Substitutions in a minibinder against a Nitrososphaera universal stress protein

The target is a universal stress protein from Nitrososphaera sp.

Target sequence: MKRPYTILVAVDQSENAKRALKTAIWLAKSTGARLIAVHVVPPPPVAEGVAPTTLERLEKAYLSMGSRILADLAWEAGTKHGFKIETLLETGDAREKILAAAKENSADIIVIGSRGMGRIGRLLLGSVSQSVVQNARIPVLVVK

Starting binder sequence: MKNDFLLRVPTWKFALEILEKLLEKSDKVLVQFPDKKGGFRQYEFDKDSTPEDVKKAFDEAKSQ

Predicted structure:
Amino acid sequence: MKRPYTILVAVDQSENAKRALKTAIWLAKSTGARLIAVHVVPPPPVAEGVAPTTLERLEKAYLSMGSRILADLAWEAGTKHGFKIETLLETGDAREKILAAAKENSADIIVIGSRGMGRIGRLLLGSVSQSVVQNARIPVLVVK
Amino acid sequence: MKNDFLLRVPTWKFALEILEKLLEKSDKVLVQFPDKKGGFRQYEFDKDSTPEDVKKAFDEAKSQ
């Protein structure tokens, strides 16, 4: 095959996202595609009067949590599925960052879960998948 | 639920290969193709569906 496809899968700790990741791994193995797992953490909440050092500390904590999520999923992919995934950690609005990551990495398809259930680092998971489906210019696979 | 997948195809590119792979795992796959009105039409495919059936549905959706 001339060019391997690129699959981008949006992940978090929810069971729906884990099923989406499992499907994305299977697709990558079946097609020889490159697989990137993206996780988007929200920016820390900004309140008036909050010191810059407090905001910096919160931001680092959020990024550390997001890094842990991706590391755990990568470890599971390796141990349970025999597949090494590439990971991408973004900060911001998941609806925007998933689409941007797909474009920047020349993704050929986005894989997402139908409904997420996680709360910590949650970005309105129903709202996220709906927005990606509505606005993507490439195929989107929703895994139920 | 007898199918685990919904595939939305806003532009024809990688979709047929992905659909064929999904049908190896699922009896049926729901697929959404763009129509003329800025929306999508939904079709259902199974292992008996041919690439020609899929292309015909894509073209039909675009004409609606």
């Amino acid at each position: 095959m001339k060019r391997p496809y690129t699959i981008l899968v949006a992940v978090d700790q929810s069971e729906n996202a884990k099923r989406a990741l499992k499907t994305a791994i299977w697709l990558a193995k079946s097609t020889g595609a490159r697989l990137i797992a993206v996780h988007v953490v929200p920016p820390p909440p900004v309140a008036e009067g909050v010191a810059p050092t407090t905001l910096e500390r919160l931001e680092k904590a959020y990024l550390s949590m997001g890094s842990r999520i991706l590391a755990d999923l990568a470890w599971e992919a390796g141990t349970k599925h025999g597949f090494k995934i590439e990971t991408l950690l973004e900060t911001g609005d998941a609806r925007e960052k998933i689409l941007a990551a797909a474009k920047e990495n020349s993704a050929d398809i986005i894989v997402i879960g139908s409904r997420g259930m996680g709360r910590i680092g949650r970005l309105l998971l129903g709202s996220v998948s709906q927005s990606v489906v509505q606005n993507a210019r490439i195929p989107v696979l929703v895994v139920k | 639920m007898k199918n685990d997948f919904l595939l939305r195809v806003p532009t024809w590119k990688f979709a047929l290969e992905i659909l064929e792979k999904l049908l190896e795992k699922s009896d049926k796959v729901l697929v959404q193709f763009p129509d003329k009105k800025g929306g999508f039409r939904q079709y259902e495919f199974d292992k008996d569906s041919t690439p020609e059936d899929v292309k015909k549905a894509f073209d039909e959706a675009k004409s609606q």

All structures and binding outcomes described here come from computation, and none has been measured.

In the first round, D4K+K21L ranks better than the starting design. Lys21, in the binder's first helix, lies against target Trp26, Ser30 and Thr31, whereas its replacement, Leu21, meets Leu27 and Ser30. Loop position 4 keeps its backbone hydrogen bond to target Lys144. Elsewhere, binder Val9 and Phe14 gain contact with target Pro139, while Pro10 leaves Arg137 and Ile138. A nonpolar side chain beside Leu27 plausibly helps, although the two substitutions are not separated here. Both are carried forward in this variant, now the incumbent.

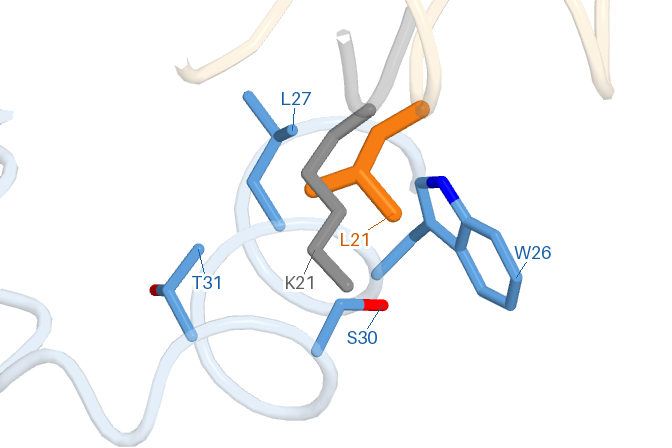
K21L is shown with target Trp26, Leu27, Ser30 and Thr31, with the old side chain gray, the new one orange and the target's residues blue. The close-ups each come from a single predicted structure, whose polar contacts are dashed; the text follows the consensus of the predictions, so the two can differ.

F5A+D48S scores far below the incumbent and is discarded. Phe5, on the binder's first strand, spans target Thr23, Leu141 and Val143, but alanine only grazes Leu141 and Val142. The neighboring backbone bond from binder Lys4 to target Lys144 also disappears. Position 48 has no lasting target contact in either form, so removal of the ring from a largely nonpolar patch is the likelier cause.

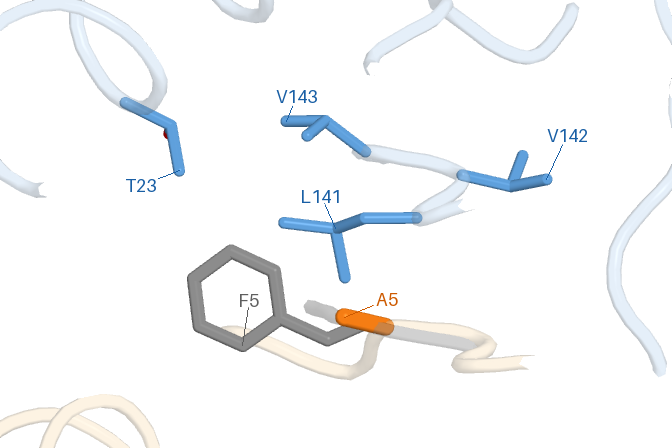
F5A is shown with target Thr23, Leu141, Val142 and Val143.

The calculation strongly disfavors L7R+K25R, and the incumbent stands. Leu7, on the same binder strand, rests against target Leu141, while Arg7 finds no stable partner. The binder shifts, its Phe5 leaving target Thr23 and Leu141 and its Lys4 losing the bond to Lys144. In the helix, Arg25 contacts target Trp26 just as lysine does. The inference is that a charged group suits the nonpolar surroundings of position 7 poorly.

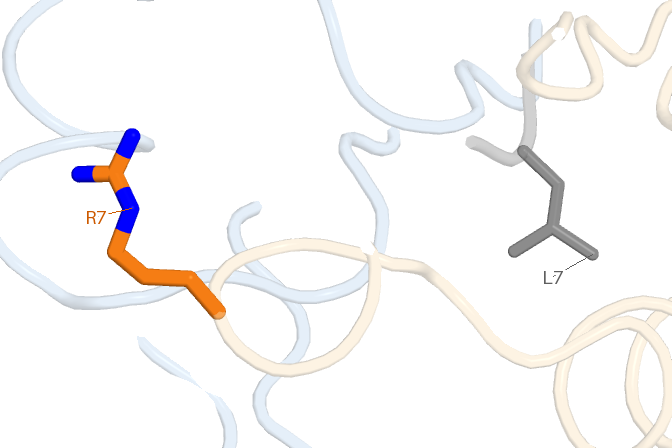
L7R is shown with the old binder laid onto the new pose and no target residue near enough to be drawn.

P10Q+I18M is predicted to improve binding and becomes the incumbent, with both substitutions retained. In the binder's helix, Ile18 only skims target Ile109, whereas Met18 reaches both Ile109 and Leu27. In the loop after the first strand, Gln10 contacts target Ile138 where proline contacted Pro139. Binder Leu21 loses its contact with Ser30. The longer, flexible methionine may fill the space between the target's helix and sheet more completely, but glutamine could also contribute.

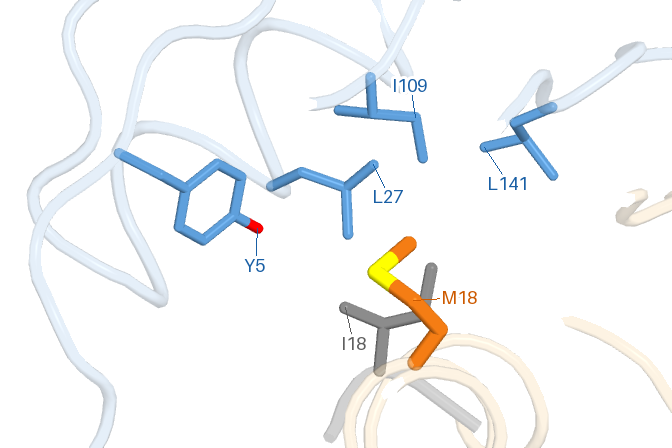
I18M is shown with target Tyr5, Leu27, Ile109 and Leu141.

N3P+F5Y ranks about level with the incumbent and is not adopted. Binder Tyr5 covers the same target residues as phenylalanine, namely Thr23, Leu141 and Val143. Loop position 3 remains at the fringe of target Lys144. Together with the alanine result, this suggests that the ring is what matters at position 5, and that an added hydroxyl is tolerated.

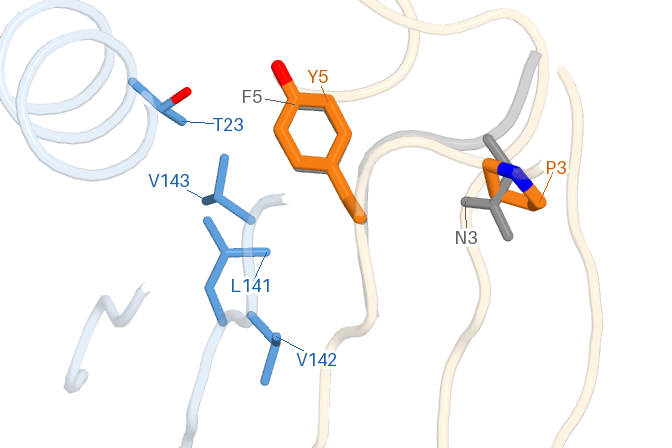
F5Y and N3P are shown with target Thr23, Leu141, Val142 and Val143.

With N3Q+E24S, predicted binding is essentially unchanged, and the incumbent stays. Binder Gln3 forms a hydrogen bond to target Thr23 that asparagine does not, and Lys4 settles against target Lys144. In the helix, shortening Glu24 to serine gives up most of its contact with target Trp26. The gain and loss may offset each other, or both may be too peripheral to matter.

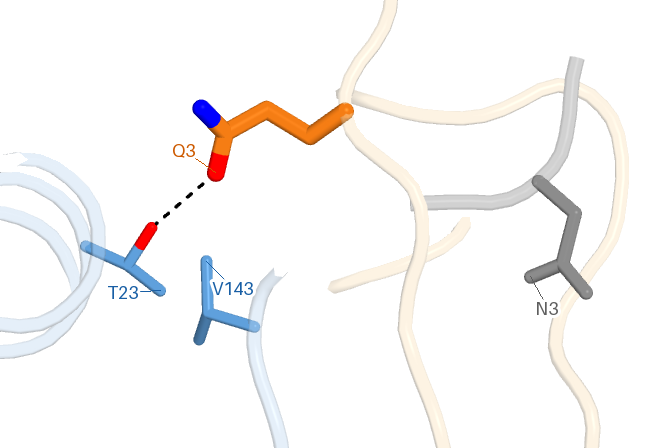
N3Q is shown with target Thr23 and Val143, with the old binder laid onto the new pose.

L21Q+L22G ranks far worse and is rejected. In the incumbent's helix, Leu21 lies against target Trp26 and Leu27, and Leu22 against Leu141. The variant cannot be placed reliably on the target, so its contacts are unknown. Glutamine makes one nonpolar position polar, while glycine removes the other side chain and tends to destabilize helices. Either could contribute, although the starting design accommodates a polar lysine at position 21, which casts more suspicion on glycine.

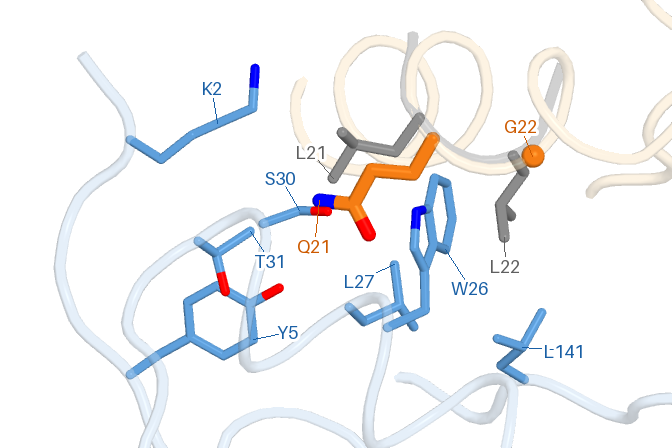
L21Q and L22G are shown near target Trp26, Leu27 and Leu141, with the variant laid onto the earlier design's pose.

E17D+L21M scores about the same as the incumbent, which is kept. Binder Met21 preserves leucine's contacts with target Trp26 and Leu27 and extends to Thr31, so this site appears to accept either nonpolar side chain. Earlier in the helix, Glu17 only brushes target Lys2 and Arg3, and the shorter aspartate has no persistent contact. Binder Gln10 also loses target Ile138.

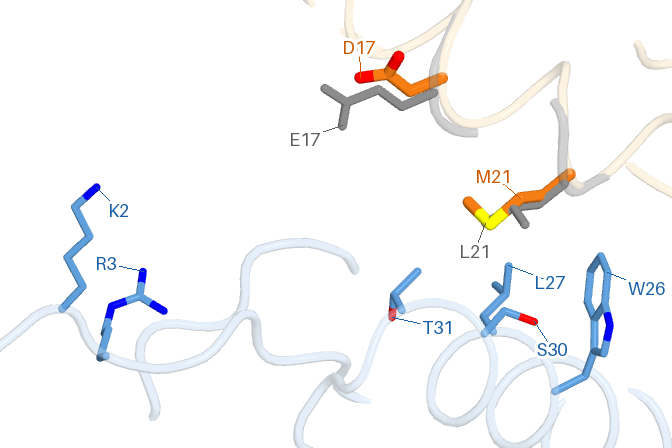
L21M and E17D are shown with target Lys2, Arg3, Trp26, Leu27, Ser30 and Thr31.

The calculation neither favors nor disfavors E17Y+Q32A, so it is set aside. Binder Tyr17 reaches well beyond glutamate, lying against target Lys2, Arg3, Pro4 and Thr31. On the binder's second strand, alanine removes the faint contact of Gln32 with target Val133. Binder Arg8 gains hydrogen bonds to the backbone of target Ala136 and Ile138, but Gln10, Leu21 and Glu24 lose Ile138, Leu27 and Trp26, respectively. The interface is rearranged without a net predicted benefit.

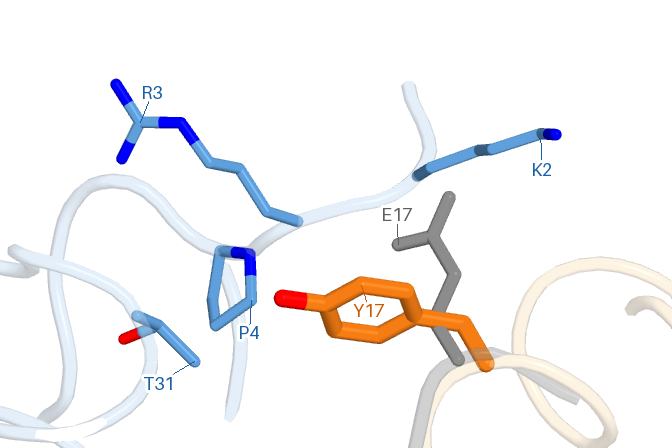
E17Y is shown with target Lys2, Arg3, Pro4 and Thr31.

K4D+R8I leaves the ranking effectively unmoved and is not retained. Binder Arg8, on the first strand, lies against target Val133 and hydrogen bonds to its backbone. Isoleucine loses that bond but contacts both Val133 and Val140, and the backbone pairing with Val140 persists. Binder Glu17 gains a hydrogen bond to target Tyr5. Restoring Asp4 preserves the backbone bond to target Lys144, which hints that K21L matters more than D4K in the first round, although R8I complicates the comparison.

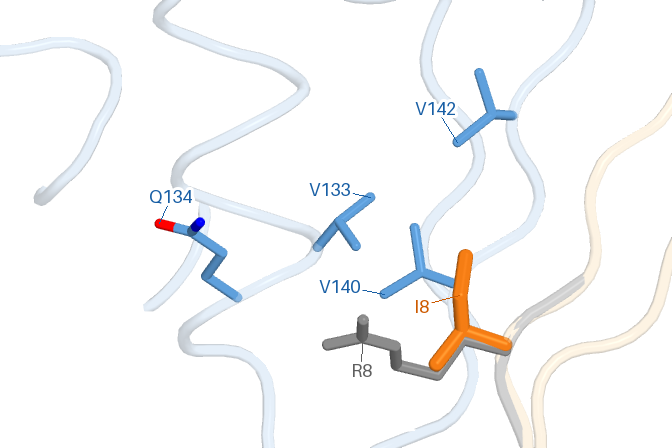
R8I is shown with target Val133, Gln134, Val140 and Val142.

R8V+E24V also ranks alongside the incumbent without displacing it. Binder Val8 keeps the contact with target Val133 and the backbone pairing with Val140, losing only arginine's side-chain hydrogen bond. Val24 touches target Trp26 as glutamate does. Valine suits a strand and a nonpolar neighbor, which may compensate for the lost bond at position 8.

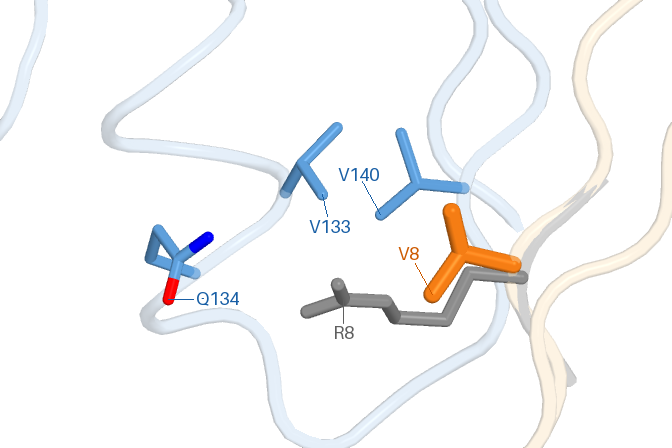
R8V is shown with target Val133, Gln134 and Val140.

For L7F+K25M, the calculation finds no clear difference, and the incumbent remains. Binder Phe7 extends leucine's contact with target Leu141 to Ile109, Pro139 and Val140, and Met25 adds Thr23 to lysine's contact with Trp26. However, binder Met18 loses target Ile109, and Leu6 loses its side-chain contact with Val142. The larger ring may partly take over space that its neighbors already fill.

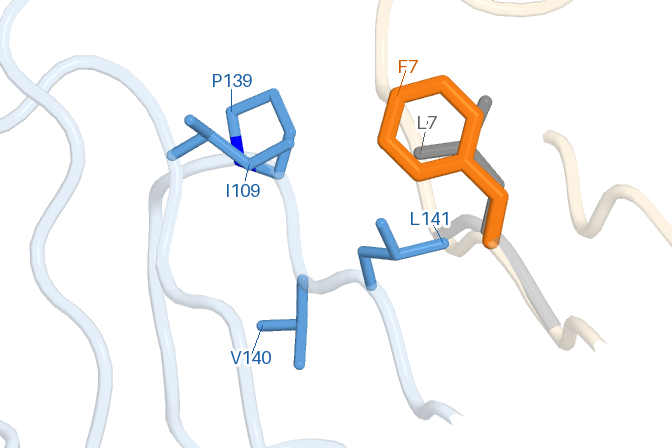
L7F is shown with target Ile109, Pro139, Val140 and Leu141.

V9L+M18I is predicted to impair binding severely and is dropped. Binder Leu9, on the first strand, contacts target Pro139 just as valine does. Ile18 loses methionine's contact with target Ile109 and scarcely reaches Leu27. New contacts from binder Gln10 to target Ala136 and Arg137 do not rescue the design. The result supports a role for methionine's reach, but earlier incumbents also carry Ile18, and V9L may impose a cost that the contacts do not reveal.

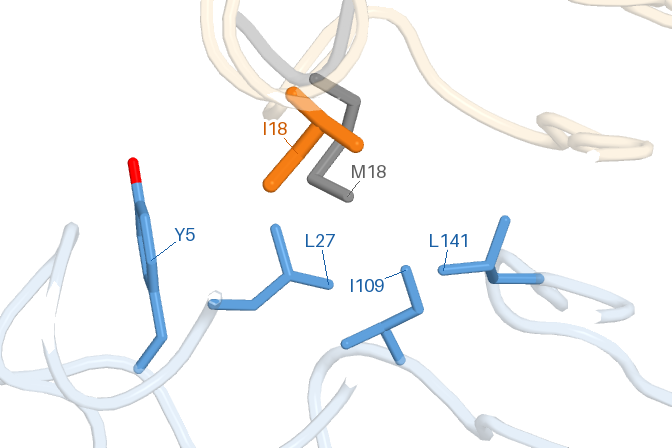
M18I is shown with target Tyr5, Leu27, Ile109 and Leu141.

L6F+L7I scores on a par with the incumbent and is not taken up. Binder Phe6 keeps leucine's backbone bond and side-chain contact with target Val142 and also reaches Val133. Ile7 meets target Leu141 as leucine does. Both strand positions appear to tolerate a change of shape between these nonpolar residues.

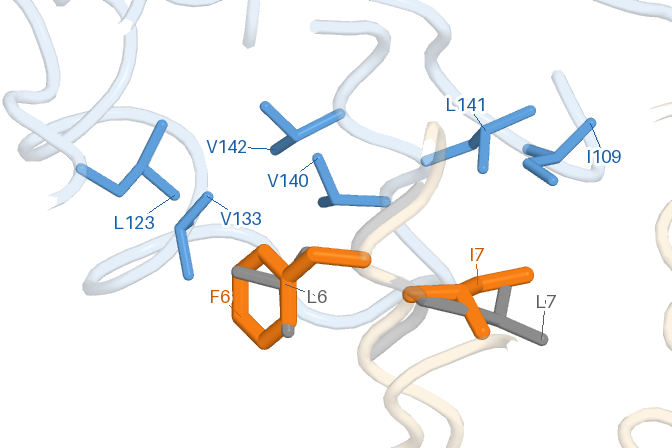
L6F and L7I are shown with target Val133, Val140, Leu141 and Val142.

Predicted binding holds roughly steady with R8V+K25L, so the incumbent is unchanged. Binder Val8 again gives up arginine's hydrogen bond to target Val133 while still touching that residue and pairing with Val140. Leu25 takes lysine's place against target Trp26. This suggests that the tryptophan needs no positive charge from this helix position.

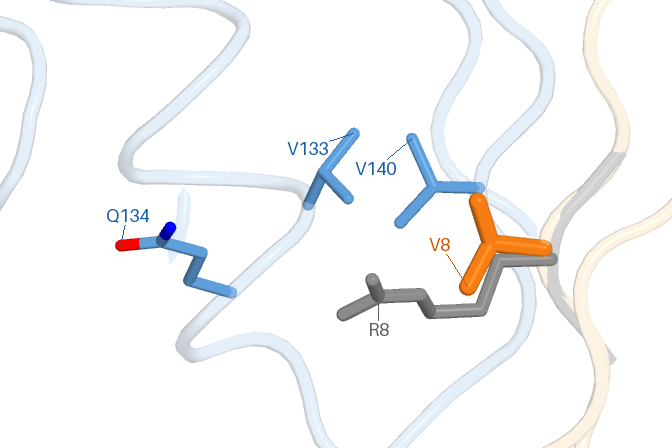
R8V is shown with target Val133, Gln134 and Val140.

L7V+L22Q falls far below the incumbent and is discarded. Binder Leu7 and Leu22 converge on target Leu141 from the strand and the helix, and the variant yields no trustworthy arrangement of the complex. Shortening one and making the other polar probably weakens this hydrophobic cluster. Their effects cannot be separated, although both variants that replace Leu22 lose a reliable placement.

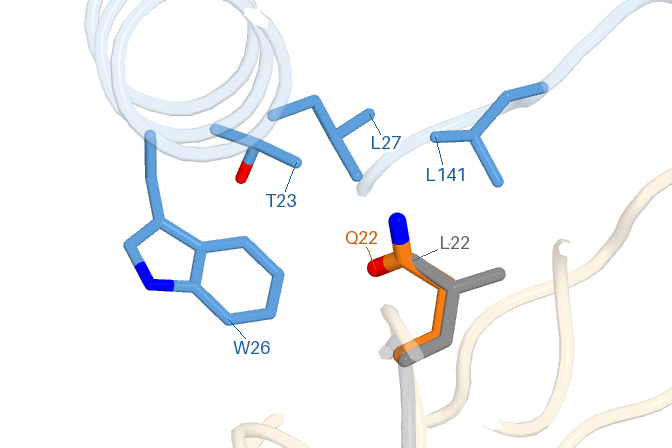
L22Q is shown with target Thr23, Trp26, Leu27 and Leu141, with the variant laid onto the earlier design's pose.

The best design overall is the incumbent from the fourth round, carrying D4K+P10Q+I18M+K21L. It ranks far better than the start, and its interface is predicted with confidence.

Final binder sequence: MKNKFLLRVQTWKFALEMLELLLEKSDKVLVQFPDKKGGFRQYEFDKDSTPEDVKKAFDEAKSQ

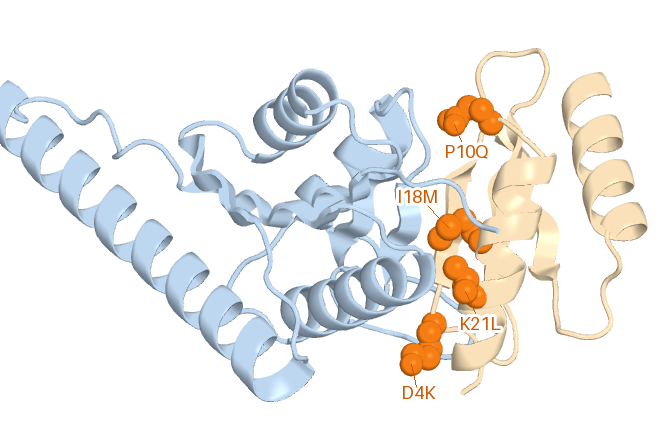
The final complex is shown with the target pale blue, the binder pale orange and the side chains that differ from the start as orange spheres.

For this target, the predictions favor a binder that pairs a strand with the edge of the target's sheet and lays a helix over the adjoining nonpolar surface. Binder positions 4, 6 and 8 make backbone bonds to target Lys144, Val142 and Val140 and accept varied side chains. Position 5 appears to need an aromatic ring against target Thr23, Leu141 and Val143, and position 7 a sizable nonpolar residue, such as leucine, isoleucine or phenylalanine, against Leu141. In the helix, the favored arrangement has Phe14 against target Ile109 and Pro139, Met18 bridging Leu27 and Ile109, leucine or methionine at 21 beside Trp26 and Leu27, and Leu22 on Leu141. Binder positions 3, 17, 24 and 25 are permissive, and added contacts there bring no clear predicted gain. Although each is tested only as part of a pair, the changes to avoid are a small residue at 5, a charge at 7, glycine or a polar residue at 22, and isoleucine at 18 together with leucine at 9.